The target is a DUF3572 domain-containing protein from Minwuia sp.

Target sequence: MRDERPTIMALNAVQHIAADEHLLSAFVQQAGVTPAEVRDRIMEPEFQAGVMDFIMGDEQLALDFCAAFGHPPESLKAVRRALPGAGTEYY

Starting minibinder sequence: SEEEEKKEIARKKMREFSKDNPAEVNKLYAALELKMNEGEPITEEDIEEVLDAVQEYIDENVSPSEKEKREKLRDELEEFLEELIEEQEEEQ

All structures and binding outcomes here are computed predictions, with no affinity measurements behind them.

Binder Glu33, in helix 2, rests against target Gln15. What does Glu33Gln do?

Predicted binding is stronger, and this candidate becomes the current lead. Gln33 keeps the contact and adds a hydrogen bond to target Gln15, probably because an amide can donate as well as accept one.

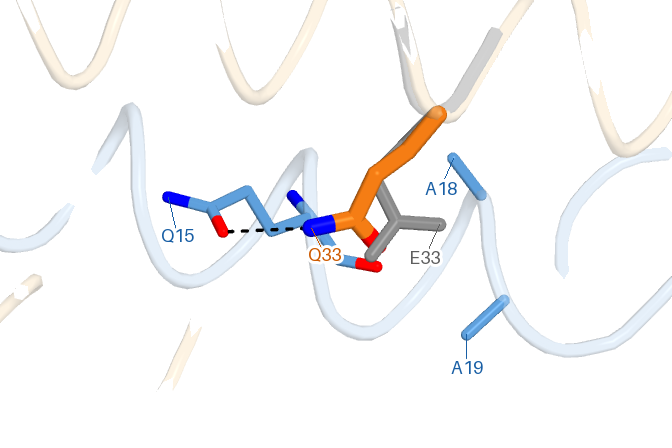
Glu33Gln, with the old side chain gray, the new one orange, and target Gln15, Ala18 and Ala19 blue. In every panel, a dashed line is a polar contact in that particular model; the text follows the consensus of the predictions, so the two can differ.

Binder Lys27, also in helix 2, lies across target Leu11, Ile42 and Met43. How does Lys27Met fare?

The predicted loss is large, so the lead stays. No reliable bound arrangement emerges. Although methionine looks suited to these hydrophobic neighbours, lysine may offer a useful combination of nonpolar stem and charged tip.

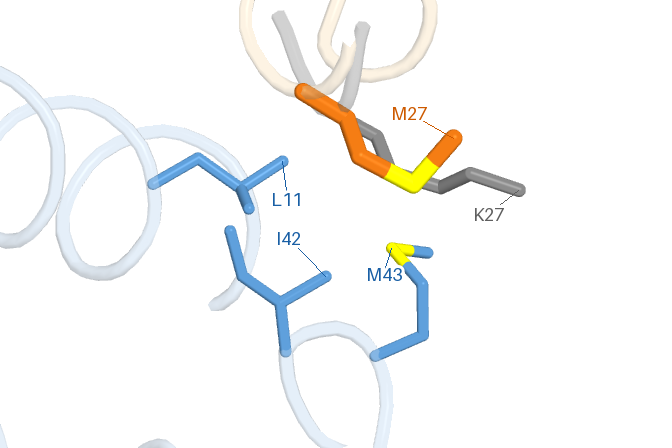
Lys27Met beside target Leu11, Ile42 and Met43.

Binder Met14, in helix 1, grazes target Gln15, while Asn26, in helix 2, touches target Leu11. What follows from Met14Leu/Asn26Gln?

This is a better predicted binder and takes the lead. Leu14 makes no lasting contact, but Gln26 keeps target Leu11 and hydrogen-bonds to target Asn12. The longer amide may help, though the two mutations are not separated.

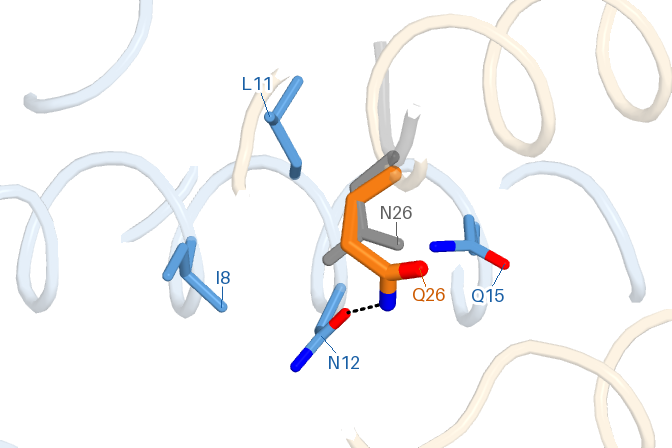
Asn26Gln among target Ile8, Leu11, Asn12 and Gln15.

Binder loop residues Asp20 and Val62 have no stable target contacts. What is the effect of Asp20Gly/Val62Gly?

The predicted effect is positive, and both are kept. Neither glycine engages the target, but binder Arg15 now meets target Ala68, and binder Gln26 hydrogen-bonds to target Gln15. Binder Glu4 and Glu8 also lose their close approaches to target Glu21 and Asp20. More flexible loops may let the helices settle with less repulsion.

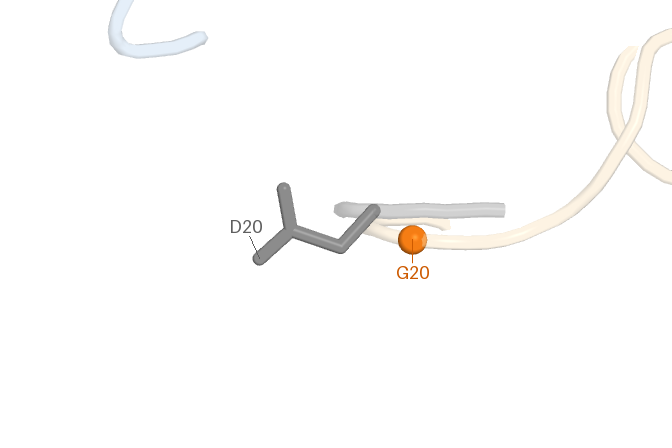
Asp20Gly, with no target residue near enough to draw.

What about Lys13Arg, at a helix 1 position with no consistent target contact?

Predicted affinity is essentially unchanged, and the lead stands. Arginine finds no partner either, so this swap presumably leaves the interface as it was.

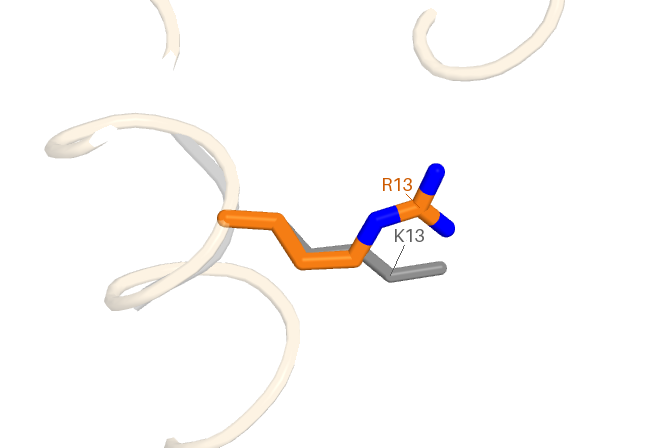
Lys13Arg, with no target residue close enough to show.

In helix 2, binder Gln33 touches target Gln15, while binder Asn37 contacts target Ala18 and Leu24 and hydrogen-bonds to the target backbone at Ala18 and Asp20. How does Gln33Leu/Asn37Trp compare?

Predicted binding is much weaker, and the pair is dropped. Leu33 still touches target Gln15, but Trp37 lies against target Leu24 and Pro35 without those backbone bonds. Binder Ala30 and Leu34 lose target Val14 and Ala18, respectively, suggesting that the bulky ring displaces the helix.

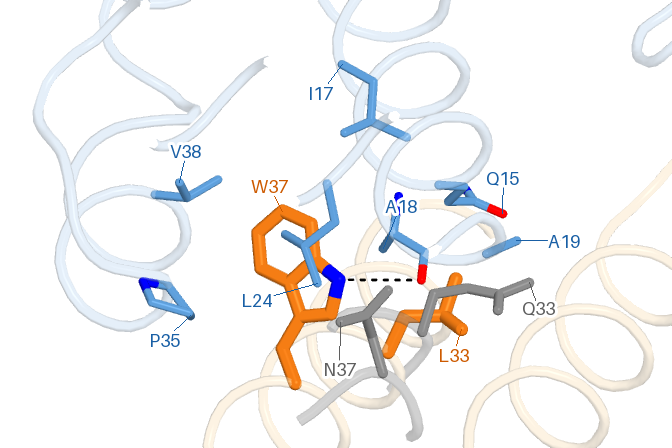
Gln33Leu/Asn37Trp near target Gln15, Ala18, Leu24 and Pro35.

Binder Arg15, in helix 1, leans on target Ala68 and Phe69, and Ala31, in helix 2, just reaches target Arg39. What does Arg15Tyr/Ala31Asp bring?

It brings a large predicted loss and is not kept. Tyr15 contacts target Gln15 and Phe69 and hydrogen-bonds to target His16, while Asp31 meets target Arg39 without a salt bridge. Binder Ala30 and Leu34 again lose target Val14 and Ala18, so the new contacts may come at the expense of central packing.

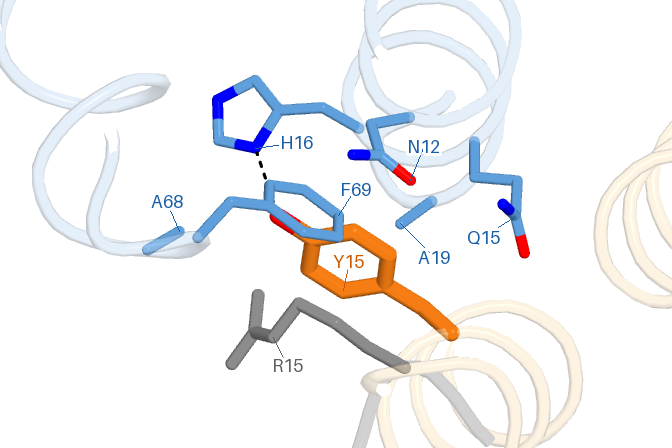
Arg15Tyr with target Gln15, His16, Ala68 and Phe69.

Binder Ala31 still only brushes target Arg39, and binder loop residue Pro41 has no regular partner. What happens with Ala31Leu/Pro41Leu?

Predicted affinity is higher, giving a new lead. Leu31 packs against target Arg39 and Ile42, plausibly filling space that alanine leaves empty, while Leu41 stays off the interface. Binder Ala23 also gains target Glu4 and Thr7. Neither mutation is tested alone.

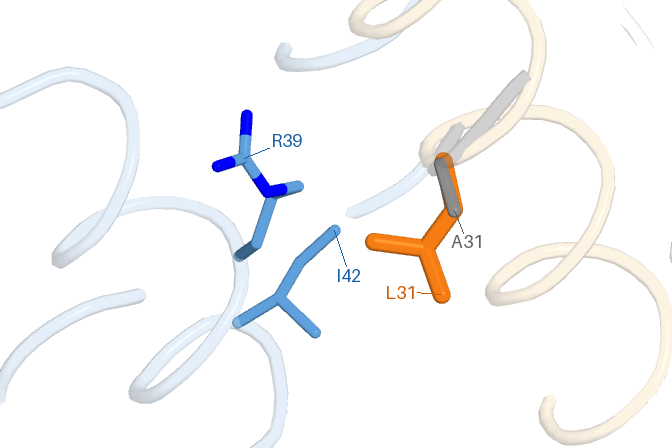
Ala31Leu beside target Arg39 and Ile42.

Binder Gln26 touches target Ile8 and Leu11 and hydrogen-bonds to target Asn12 and Gln15; Leu73, in binder helix 4, is off the interface. How does Gln26Asn/Leu73Lys perform?

It is a poorer predicted binder, and the lead holds. Lys73 finds no partner, and Asn26 retains target Leu11 and Asn12 but loses Ile8 and Gln15. Shorter reach is a likely contributor.

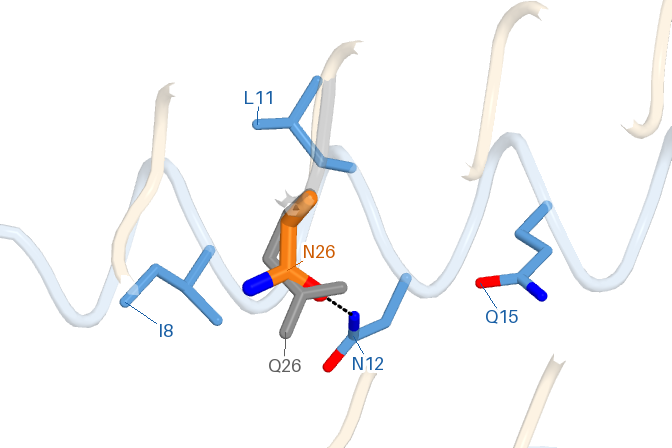
Gln26Asn among target Ile8, Leu11, Asn12 and Gln15.

Binder Gln33 contacts target Gln15, and Glu38, late in helix 2, forms a salt bridge with target Arg39. What comes of Gln33Asn/Glu38Trp?

The predicted effect is strongly negative, so neither is retained. Asn33 still meets target Gln15, and Trp38 spreads over target Leu24, Pro35, Val38 and Arg39. However, the salt bridge disappears, and binder Ala23 and Gln26 lose target Thr7 and Ile8. Bulk at one end of the helix may loosen the other.

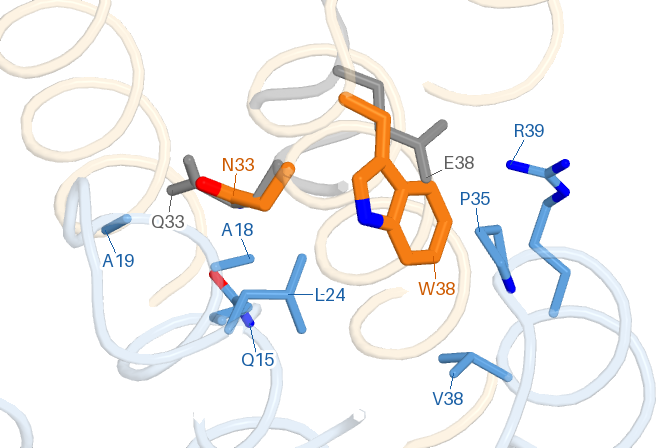
Gln33Asn/Glu38Trp near target Gln15, Leu24, Pro35 and Arg39.

Binder Arg11 touches target Ala19, binder Arg15 target Ala68 and Phe69, and binder Gln33 target Gln15. Binder Leu34 nestles among target Val14, Ala18, Leu24 and Val38. What does Arg11Glu/Arg15Thr/Gln33Val/Leu34Ser do?

Predicted affinity is far lower, and the lead is unchanged. The candidate cannot be placed on the target with confidence. Serine in leucine's hydrophobic pocket is a reasonable suspect, but any of the four mutations could contribute.

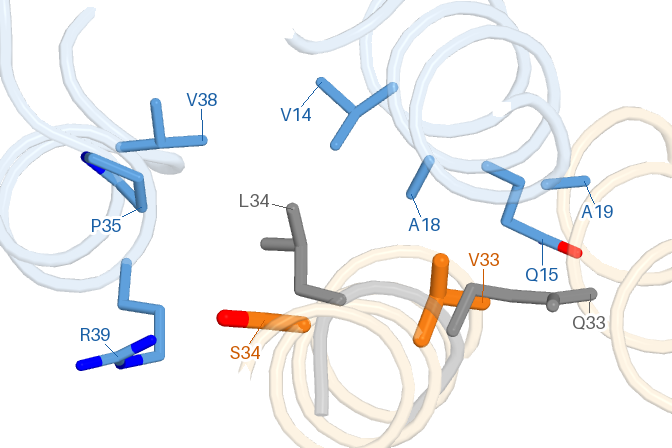
Gln33Val/Leu34Ser overlaid on the earlier design's pose, with target Val14, Gln15, Ala18 and Val38.

Early in helix 2, binder Ala23 touches target Glu4 and Thr7, and its backbone hydrogen-bonds to that glutamate. Binder Asn37 contacts target Leu24 and bonds to the backbone of target Ala18. How does Ala23Tyr/Asn37Leu turn out?

This much poorer predicted binder is set aside. With no dependable complex to inspect, the cause is uncertain: tyrosine may crowd a close approach, or leucine may fit badly beside target Ala18.

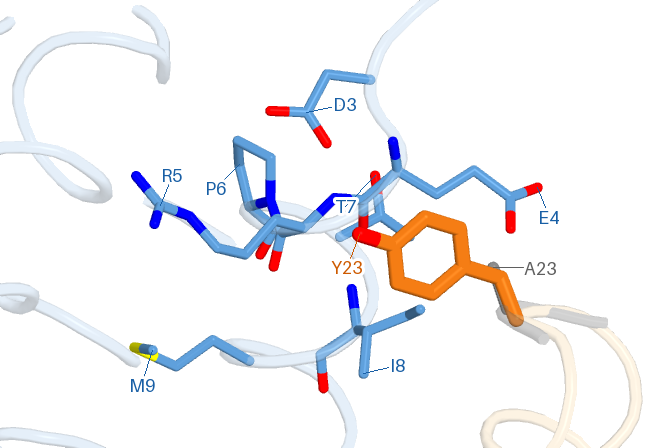
Ala23Tyr overlaid on the earlier design's pose, with target Glu4, Thr7 and Ile8.

Binder Glu8 (helix 1) and Glu56 (helix 3) lack stable contacts, binder Arg11 touches target Ala19, and binder Asn37 still engages target Ala18 and Leu24. What results from Glu8Lys/Arg11Thr/Asn37Ala/Glu56Lys?

The result is a predicted gain, and all four enter the lead. Neither lysine engages the target. Thr11 keeps target Ala19, and Ala37 touches only target Ala18, without the hydrogen bond. Binder Ala30 gains target Gln15, and binder Gln33 gains target Ala18 and Ala19. Smaller side chains may allow closer seating, though the altered charge could also matter.

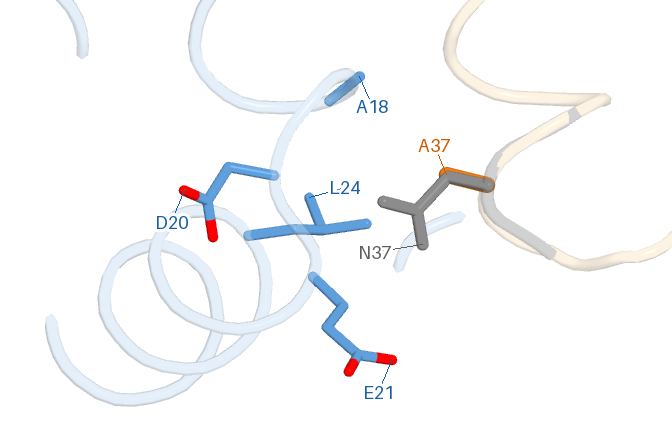
Asn37Ala near target Ala18, Asp20, Glu21 and Leu24.

Binder Leu14 skims target Gln15, while binder Gln26 contacts target Ile8, Leu11 and Asn12. What if Leu14Met/Gln26Asn restores the starting residues?

Predicted binding is weaker, so the lead remains. Met14 is as peripheral as leucine, whereas Asn26 again loses target Ile8, supporting the inference that glutamine's length is useful.

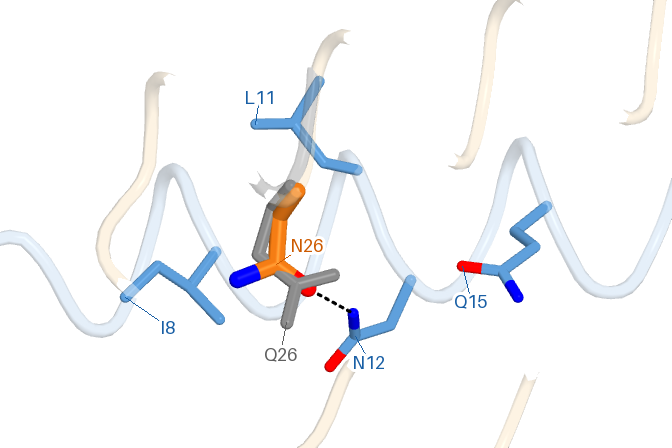
Gln26Asn beside target Ile8, Leu11, Asn12 and Gln15.

Binder Lys27 spans target Leu11, Ile42 and Met43, and nearby binder Tyr29 grazes target Gln15. How does Lys27Met/Tyr29Leu compare with the current lead?

The predicted effect is negative, and the pair is discarded. Both new residues keep the old contacts, but binder Lys19 and Ala23 lose hydrogen bonds to target Ala68 and Glu4, even as others form to target Gln15. Lysine may help position the binder in a way its direct contacts do not reveal.

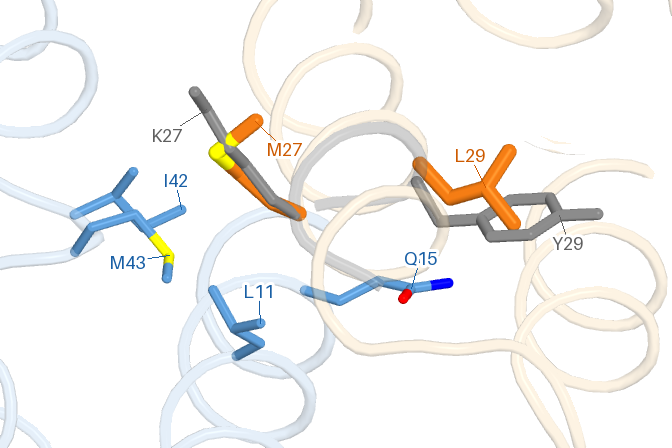
Lys27Met/Tyr29Leu with target Leu11, Gln15, Ile42 and Met43.

Binder Pro22, in the loop before helix 2, lightly touches target Glu4 and Ile8; Glu83, in binder helix 4, has no steady partner. What does Pro22Ser/Glu83Asp change?

Predicted affinity is much lower, and the lead is kept. Contacts at both positions look the same, although binder Lys19 loses its bond to the backbone of target Ala68. That hardly explains so large a loss; proline's rigidity may matter.

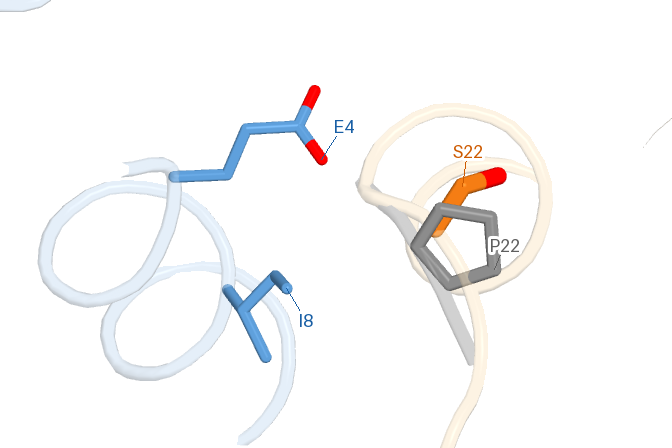
Pro22Ser near target Glu4 and Ile8.

Binder Glu16, in helix 1, scarcely reaches target Ala68, and binder Pro22 still skirts target Glu4 and Ile8. What about Glu16Ala/Pro22Asp?

A predicted loss leaves the lead in place. Ala16 has no lasting contact, Asp22 stays marginal, and binder Lys19 loses target Ala68 and Phe69. Both candidates lacking the proline disturb this lysine, suggesting that the ring organizes the loop.

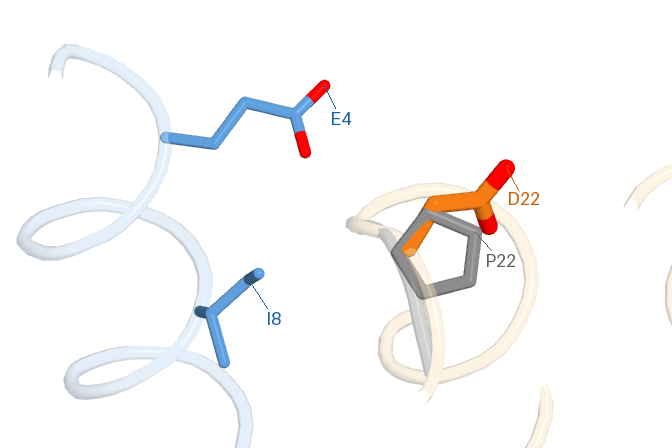
Pro22Asp near target Glu4 and Ile8.

Binder Ala30 sits against target Val14 and Gln15, and binder Glu38 now touches target Pro35. How does Ala30Gly/Glu38Met fare?

Predicted binding is weaker, and neither is adopted. Met38 reaches target Pro35, Ala36 and Arg39, but Gly30 makes only glancing contacts, and binder Lys27 loses target Leu11 and Ile42. Glycine removes a packing methyl group and tends to destabilize helices, which may outweigh methionine's added contacts.

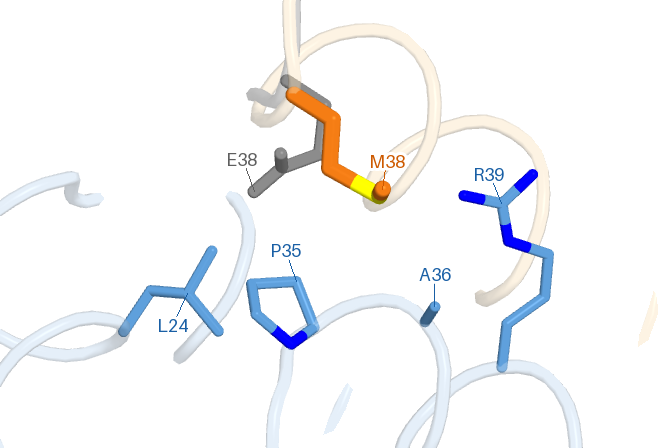
Glu38Met beside target Leu24, Pro35, Ala36 and Arg39.

The best design is therefore the lead established by Glu8Lys/Arg11Thr/Asn37Ala/Glu56Lys, which also carries Met14Leu, Asp20Gly, Asn26Gln, Ala31Leu, Glu33Gln, Pro41Leu and Val62Gly. It is a far better predicted binder than the start, with a confidently modelled interface.

Final sequence: SEEEEKKKIATKKLREFSKGNPAEVQKLYALLQLKMAEGELITEEDIEEVLDAVQKYIDENGSPSEKEKREKLRDELEEFLEELIEEQEEEQ

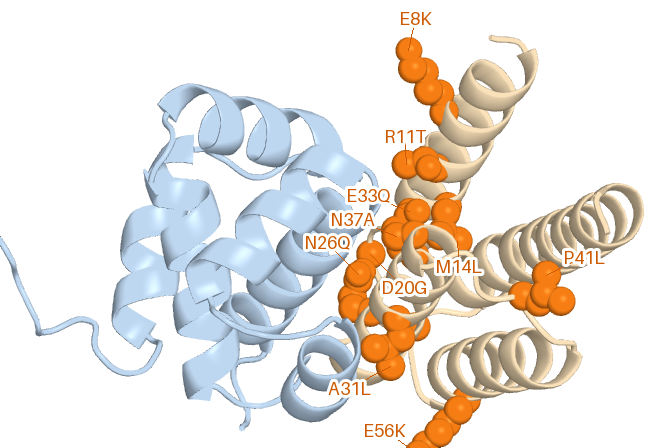
The final complex, with the target pale blue, the binder pale orange and side chains that differ from the start as orange spheres.

Against this target, the predictions favor an interface carried by binder helix 2. Leucines at binder positions 31 and 34 cover target Ala18, Leu24, Val38, Arg39 and Ile42. Glutamine at 26 reaches target Ile8 and Asn12, glutamine at 33 lies against target Gln15, and lysine at 27 spans target Leu11, Ile42 and Met43. Alanines at 23, 30 and 37 appear to allow a close fit, with binder Glu38 beside target Pro35. Alongside, binder Thr11 meets target Ala19, and binder Arg15 and Lys19 hold target Ala68 and Phe69, perhaps aided by Gly20 and Pro22 in the binder's loop.

Most mutations come in groups, so individual preferences are tentative. The predictions argue against aromatic bulk at binder positions 15, 23, 37 and 38, shorter amides at 26 and 33, methionine at 27, glycine at 30, aspartate at 31, serine at 34 and replacing the proline at 22. Above all, they favor keeping helix 2 closely seated over adding contacts at its edges.